The target was a DUF4164 domain-containing protein from Alphaproteobacteria, and the sequence used may represent one domain of it. The site lay on helices, where a strip of aliphatic side chains ran between acidic residues and arginines. The binder was a nanobody (VHH).

Target sequence: MSLSPHDFNLRNHCRSLRTEMAGVRSDLSRLETERSDLRQEWERITSERHDGATGDRLEAIKAEQGRLRGRINVSETLIRQANERLKALTNDWDISGCNRA

Starting nanobody: QVQLQESGGGLVQAGGSLRLSCAASGSTSSIGTTGWYRQAPGKQRELVAVIFGKYTYYADSVKGRFTISRDNAKNTVYLQMDSLRPEDTAVYYCNAFSPTYLGESYWGQGTQVTVSS

Predicted structure:
């Protein structure tokens, strides 16, 4: 079956979007897992602090908490970027008519 | 087991450029976010840039001057540093986070960057 140039180009575009959207969904899953792991480490070290850490250990915990907070904030930024990309791809998918292709 | 090896540091005049590389070896398929930290003498280690796939983050102090990128075929992350300033002087460390079972973080040995005025 032969496709017109426009239909062929649309089919290729929709296939490319499907592949990229799947990749972004995979990226989101991995980033959300990293954020969860970082939050669990935050909880663990926070619990050690509440269990009575003192002296040099307490200062090390405070420094690590600061580092973890910063890293969690980065993970939230990366997740936001991936969500924005998925939204843009979904809009292109809808405008292009890929549901009918 | 992931090993990270930094390279590309050195001495450069203010306004100059350097390109840092971080080559990963070992069980690299589990590596998630990768990035660069730096530590100046007497200061705490600070985050510089992070990359995951197409997504990047930069500290405000380097935004617009530094560019992080990744070559997946070589398992190497780069930090292109342009318009260098004396305050960029530090040991630069590569870091990789593995989102596997225990959430492991891997560090390189560091590479010195010195920017003279």
């Amino acid at each position: 079956m032969s496709l017109s140039p426009h239909d062929f180009n649309l089919r290729n575009h929709c296939r490319s979007l499907r592949t990229e959207m799947a990749g972004v969904r995979s990226d989101l899953s991995r980033l959300e897992t990293e954020r969860s792991d970082l939050r669990q480490e935050w909880e663990r070290i926070t619990s050690e602090r509440h269990d009575g850490a003192t002296g040099d250990r307490l200062e090390a915990i405070k420094a690590e908490q600061g580092r973890l907070r910063g890293r969690i904030n980065v993970s939230e930024t990366l997740i936001r970027q991936a969500n924005e990309r998925l939204k843009a791809l979904t809009n292109d998918w809808d405008i292009s008519g890929c549901n009918r292709a | 087991q992931v090993q990270l090896q930094e390279s590309g540091g050195g001495l450069v005049q203010a306004g100059g450029s350097l390109r840092l590389s971080c080559a990963a070896s070992g069980s690299t398929s589990s590596i998630g976010t990768t990035g660069w930290y730096r530590q100046a003498p007497g200061k705490q280690r600070e985050l510089v840039a992070v990359i995951f796939g197409k997504y990047t983050y930069y500290a405000d102090s380097v935004k617009g001057r530094f560019t992080i990128s990744r070559d997946n075929a070589k398992n190497t992350v780069y930090l292109q540093m342009d318009s260098l300033r004396p305050e960029d002087t530090a040991v630069y460390y590569c870091n990789a986070f593995s989102p596997t079972y225990l959430g492991e973080s891997y560090w390189g040995q560091g590479t010195q960057v010195t920017v003279s005025s």

Residues are numbered sequentially along each chain, not by an antibody scheme, and every edit was to the binder. All structures and binding changes came from a computed assessment of each variant's interface, not from measurement.

The starting design was the first baseline. Its CDR2 lay across target D27, R30, L31, V74, T77, Q81 and A82, with binder K54 forming a salt bridge to target E20 but also sitting near the like charge of target R85. CDR1 hydrogen-bonded to target R30, E34 and R71, CDR3 touched target E34, and framework L47 rested on target V74.

The first mutant combined Y55I and Y57I in CDR2. Y55 had packed against target D27, Q81 and A82, and Y57 against target V74 and T77. The pair was predicted to weaken binding. Both isoleucines reached target L78, but binder V50 left target V74, and backbone hydrogen bonds to target R30 and Q81 disappeared. Removing two rings at once may have unseated the loop.

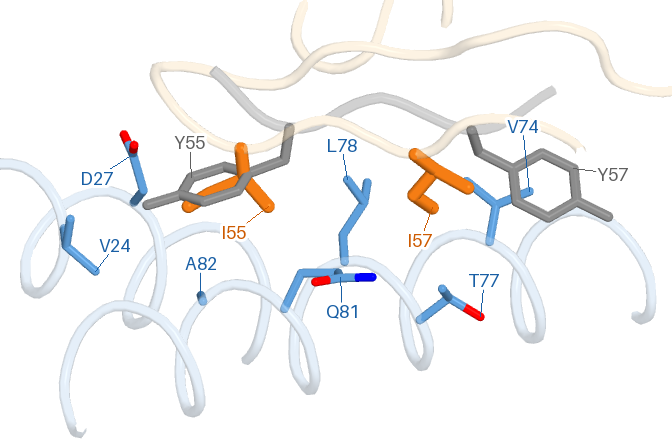
Y55I and Y57I near target D27, T77, L78 and Q81, with old side chains gray, new ones orange and target residues blue. Throughout, dashed lines are the polar contacts of just the one model drawn; a bond that most other predictions lack is treated as absent in the text.

T33L and F52R replaced a CDR1 threonine that hydrogen-bonded to target E34 and R71, and a CDR2 ring lying on target D27, R30 and L31. The change was predicted to be neutral, and the baseline stayed. The nanobody adopted a different pose, with L33 on target N9 and N12, and R52 bonding to target S16 and E20. The tie therefore said little about whether the original site tolerated these residues.

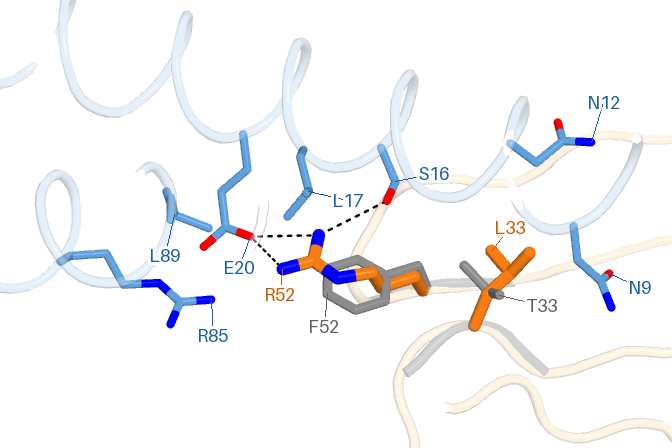
F52R and T33L near target N9, N12, S16 and E20, with the old binder laid onto the new pose.

V50I and F97Q altered a CDR2 contact with target V74 and a CDR3 contact with target E34, respectively. This mutant was inferior by the score. I50 kept its partner, but Q97 only grazed target R71, and binder T33 lost a hydrogen bond to target E34. A new contact between binder Y101 and target L38 apparently did not compensate.

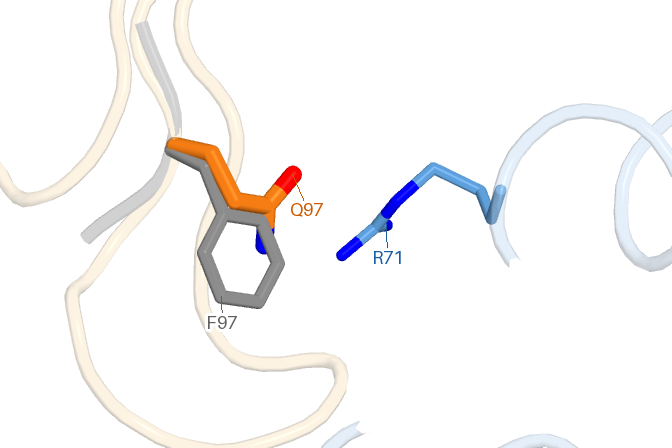
F97Q beside target R71, with the old binder laid onto the new pose.

S29W enlarged a CDR1 serine that had brushed target R30, while Y57F removed the hydroxyl from the ring on target V74 and T77. Together they were computed to be unfavorable. F57 retained both contacts and W29 found no stable partner, so the tryptophan may have added exposed bulk for no return.

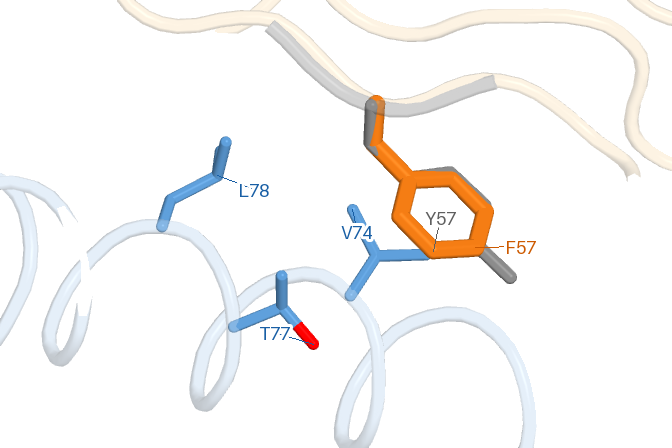
Y57F beside target V74, T77 and L78.

T33Q and F52H changed the threonine bonded to target E34 and R71 and the ring on target D27, R30 and L31. The mutant was predicted to bind far worse. Q33 held target E34 but not R71, and H52 touched target L31 and L78. New hydrogen bonds elsewhere probably failed to offset the weakened hold around target R30, which also lost its bond to the binder I31 backbone.

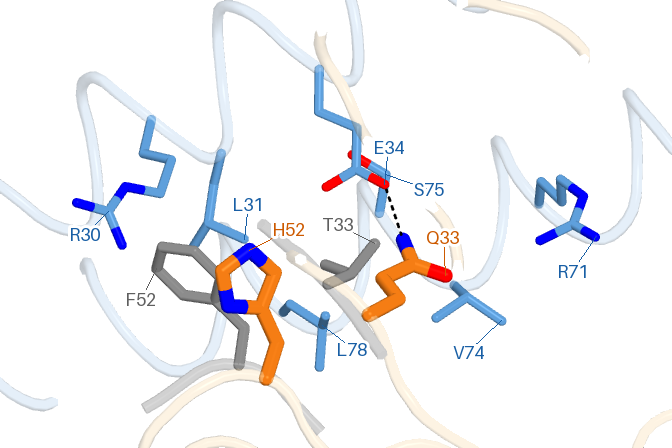
F52H and T33Q among target R30, L31, E34, R71 and L78.

G32W and T56F replaced a CDR1 glycine in marginal contact with target R30 and E34, and a CDR2 threonine whose backbone bonded to target Q81. They were predicted to be deleterious. F56 merely kept that bond. W32 leaned on target R30, but neighboring binder I31 lost its backbone bond to the same arginine, suggesting that the indole crowded the loop.

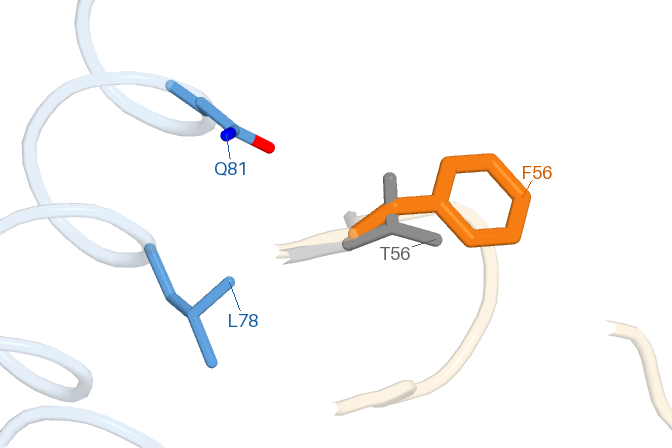
T56F beside target L78 and Q81.

Y57F was next paired with E104I in CDR3. Y57 had rested on target V74 and T77, whereas E104 had no persistent contact. This mutant was predicted to bind better and became the baseline. F57 packed as the tyrosine had, and I104 also lacked a steady partner, so the contacts did not explain the gain. Removing a negative charge near a partly acidic surface may have helped.

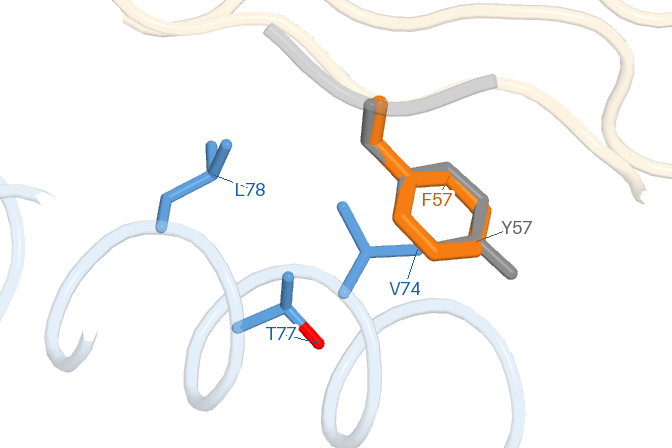
Y57F with target V74, T77 and L78.

F52E and F97L removed two rings, the first from target D27, R30 and L31, the second from target E34, D37 and L38. The result was computed to be strongly unfavorable, and the nanobody could not be placed reliably. A carboxylate beside target D27 plausibly added repulsion to the loss of aromatic packing.

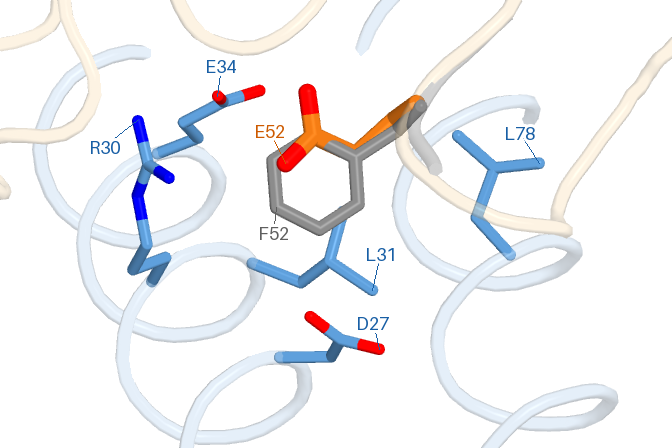
F52E near target D27, R30 and L31, with the mutant laid onto the earlier design's pose.

T33I and F52Q exchanged the hydroxyl bonded to target E34 and R71 for hydrocarbon, and the ring on target D27, R30 and L31 for an amide. They were predicted to weaken binding sharply. No dependable pose emerged, perhaps because a polar anchor and a packing surface were lost together.

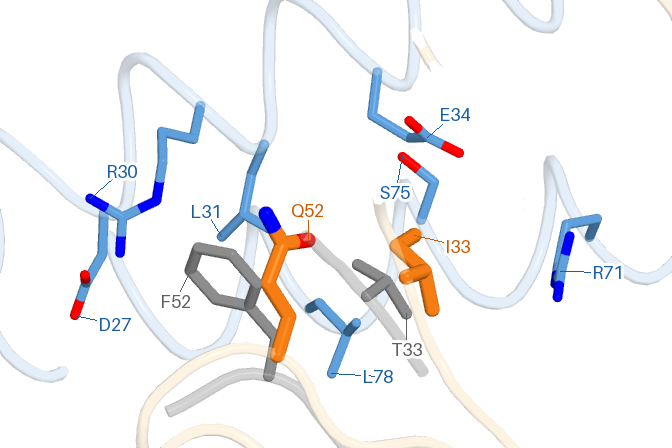
T33I and F52Q among target D27, R30, L31, E34 and R71.

T56F returned with P99K in CDR3. T56 had bonded through its backbone to target Q81, and P99 had skimmed target D37. The mutant was inferior to the baseline by the score. F56 again added no contact. K99 packed against target R30 and bonded to it through the backbone, but CDR1 lost hydrogen bonds to target R30 and R71, apparently a poor exchange.

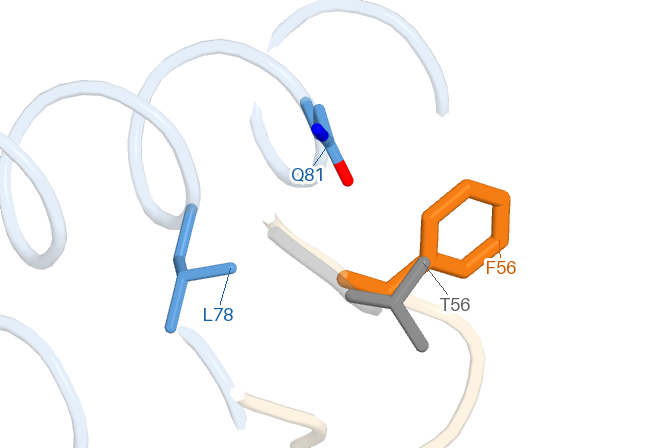
T56F with target L78 and Q81.

F57E and I104V changed the ring on target V74 and T77 and an isoleucine without a regular partner. The pair was predicted to be highly deleterious, leaving the binding mode uncertain. Putting a charge against a largely nonpolar patch seemed the likelier cause, although the edits were not separated.

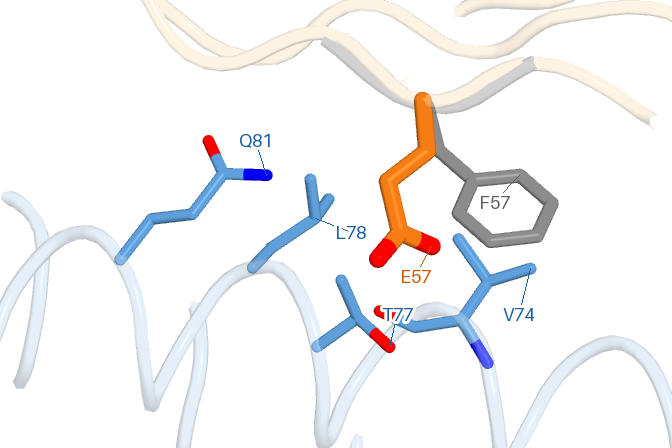
F57E near target V74, T77, L78 and Q81, with the mutant laid onto the earlier design's pose.

K54R and Y55I changed adjacent CDR2 residues. In this baseline K54 scarcely reached target E20, while Y55 lay on target D27, Q81 and A82. The edits were predicted to strengthen binding, and both were kept. In a shifted pose, R54 formed a salt bridge with target E20, lay along G23 and V24, and made backbone bonds to D27 and R85. I55 added target V24 and L78 to the tyrosine's contacts, while CDR1 gave up bonds to target R30 and E34. Arginine's reach and a compact hydrophobic neighbor probably seated CDR2 more closely. Given its earlier result alongside Y57I, Y55I could not be credited alone.

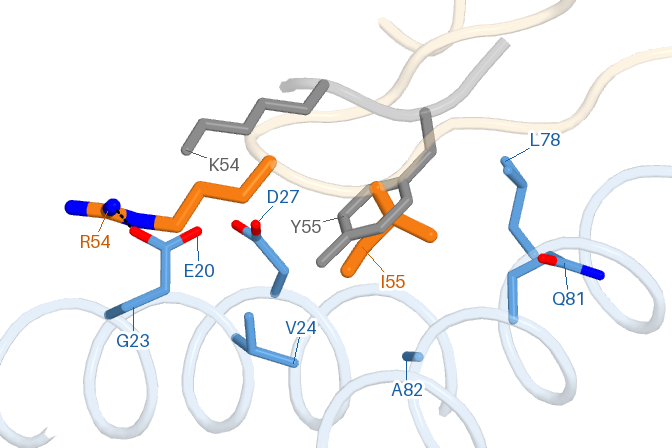
Y55I and K54R among target E20, G23, V24, D27 and L78.

G53H and I55Q replaced a CDR2 glycine just touching target D27 and the isoleucine set among target V24, D27, L78, Q81 and A82. This mutant was far inferior by the score and had no trustworthy pose. Histidine may have lacked room, and glutamine probably suited the aliphatic patch poorly.

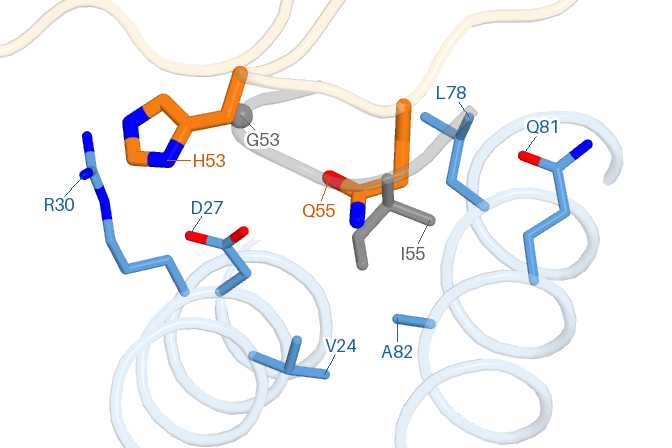
I55Q and G53H near target V24, D27, L78 and A82.

P99T and S105I changed two CDR3 residues that had no lasting target contact. The combination was computed to be favorable and became the baseline. T99 still had no steady partner, but I105 packed against target R67 and R71, and binder L102 gained target E41. Isoleucine likely exploited the hydrocarbon stems of the arginines, though removing the proline may also have let the loop settle.

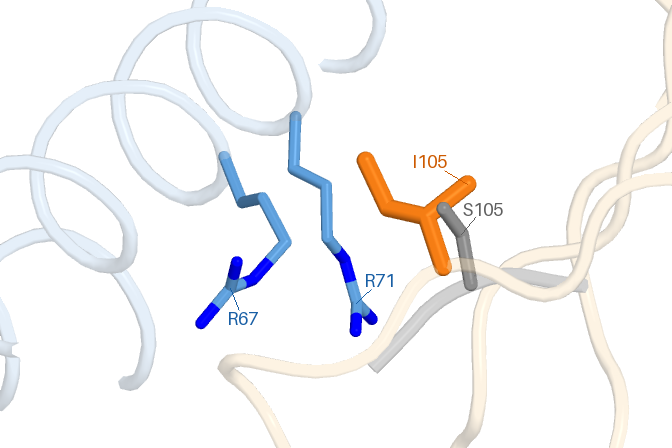
S105I beside target R67 and R71.

R54N and I105K replaced the arginine that paired with target E20 and lay on G23 and V24, and the isoleucine on target R67 and R71. Binding was predicted to be much weaker. N54 retained only a backbone bond to target D27, K105 touched only target R67, and nearby CDR3 residues lost contacts with target E41 and R71. Asparagine could not form the salt bridge, and lysine was probably repelled by the arginines.

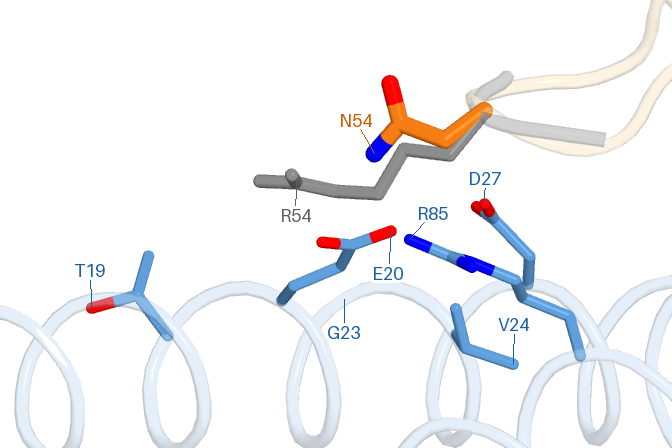
R54N near target E20, G23, V24, D27 and R85.

F52I and I55V reduced the side chain on target D27, R30 and L31 and the one on target V24, D27, L78, Q81 and A82. The pair was computed to be very unfavorable, with no well-defined placement. Both replacements were still hydrophobic, which suggested that size and shape mattered too.

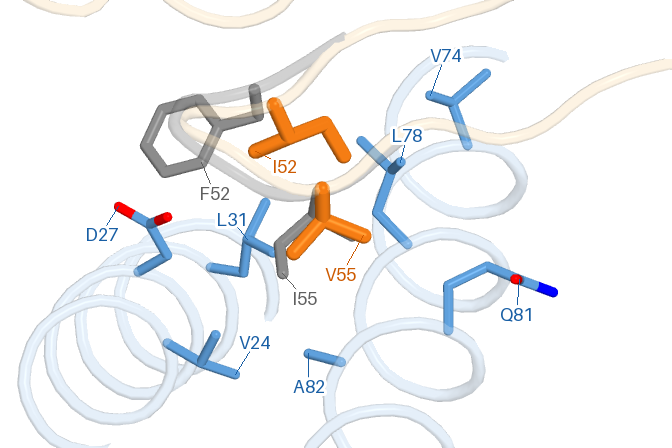
F52I and I55V near target V24, D27, L31 and L78, with the mutant laid onto the earlier design's pose.

The best design carried K54R, Y55I, Y57F, P99T, E104I and S105I. It was predicted to bind far better than the start, with a confidently modelled interface.

Final nanobody: QVQLQESGGGLVQAGGSLRLSCAASGSTSSIGTTGWYRQAPGKQRELVAVIFGRITFYADSVKGRFTISRDNAKNTVYLQMDSLRPEDTAVYYCNAFSTTYLGIIYWGQGTQVTVSS

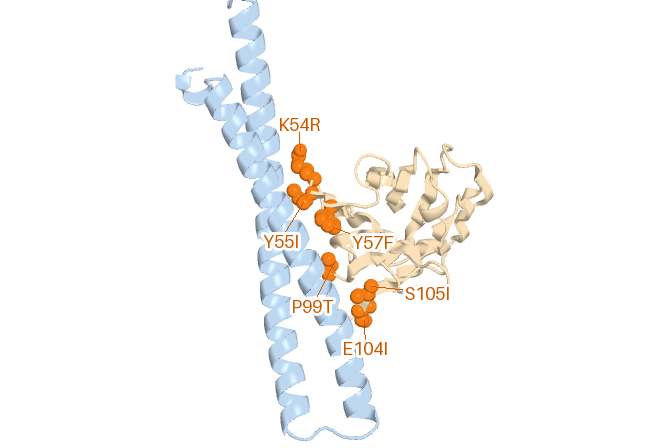
The final complex, with the target pale blue, the binder pale orange and side chains that differ from the start as orange spheres.

Overall, the predictions favored a CDR2 fitted closely to the target's aliphatic strip, although paired edits left individual contributions uncertain. That meant a phenyl ring at binder position 52 against target D27, R30 and L31, a long cation at 54 reaching target E20, and isoleucine at 55 between target V24 and L78. Binder V50 covered target V74 and L78, and an aromatic ring at 57 covered target T77 and Q81. In CDR3 they favored hydrophobic F97, L102 and I105, with backbone hydrogen bonds to target R71 from binder residues 98, 101, 102 and 104, and to target R67 from 103. They disfavored mutants with smaller or polar replacements at 52 in this pose, glutamine or valine at 55, an acid at 57, a short side chain at 54 together with a cation at 105, or added aromatic bulk at 29, 32 or 56.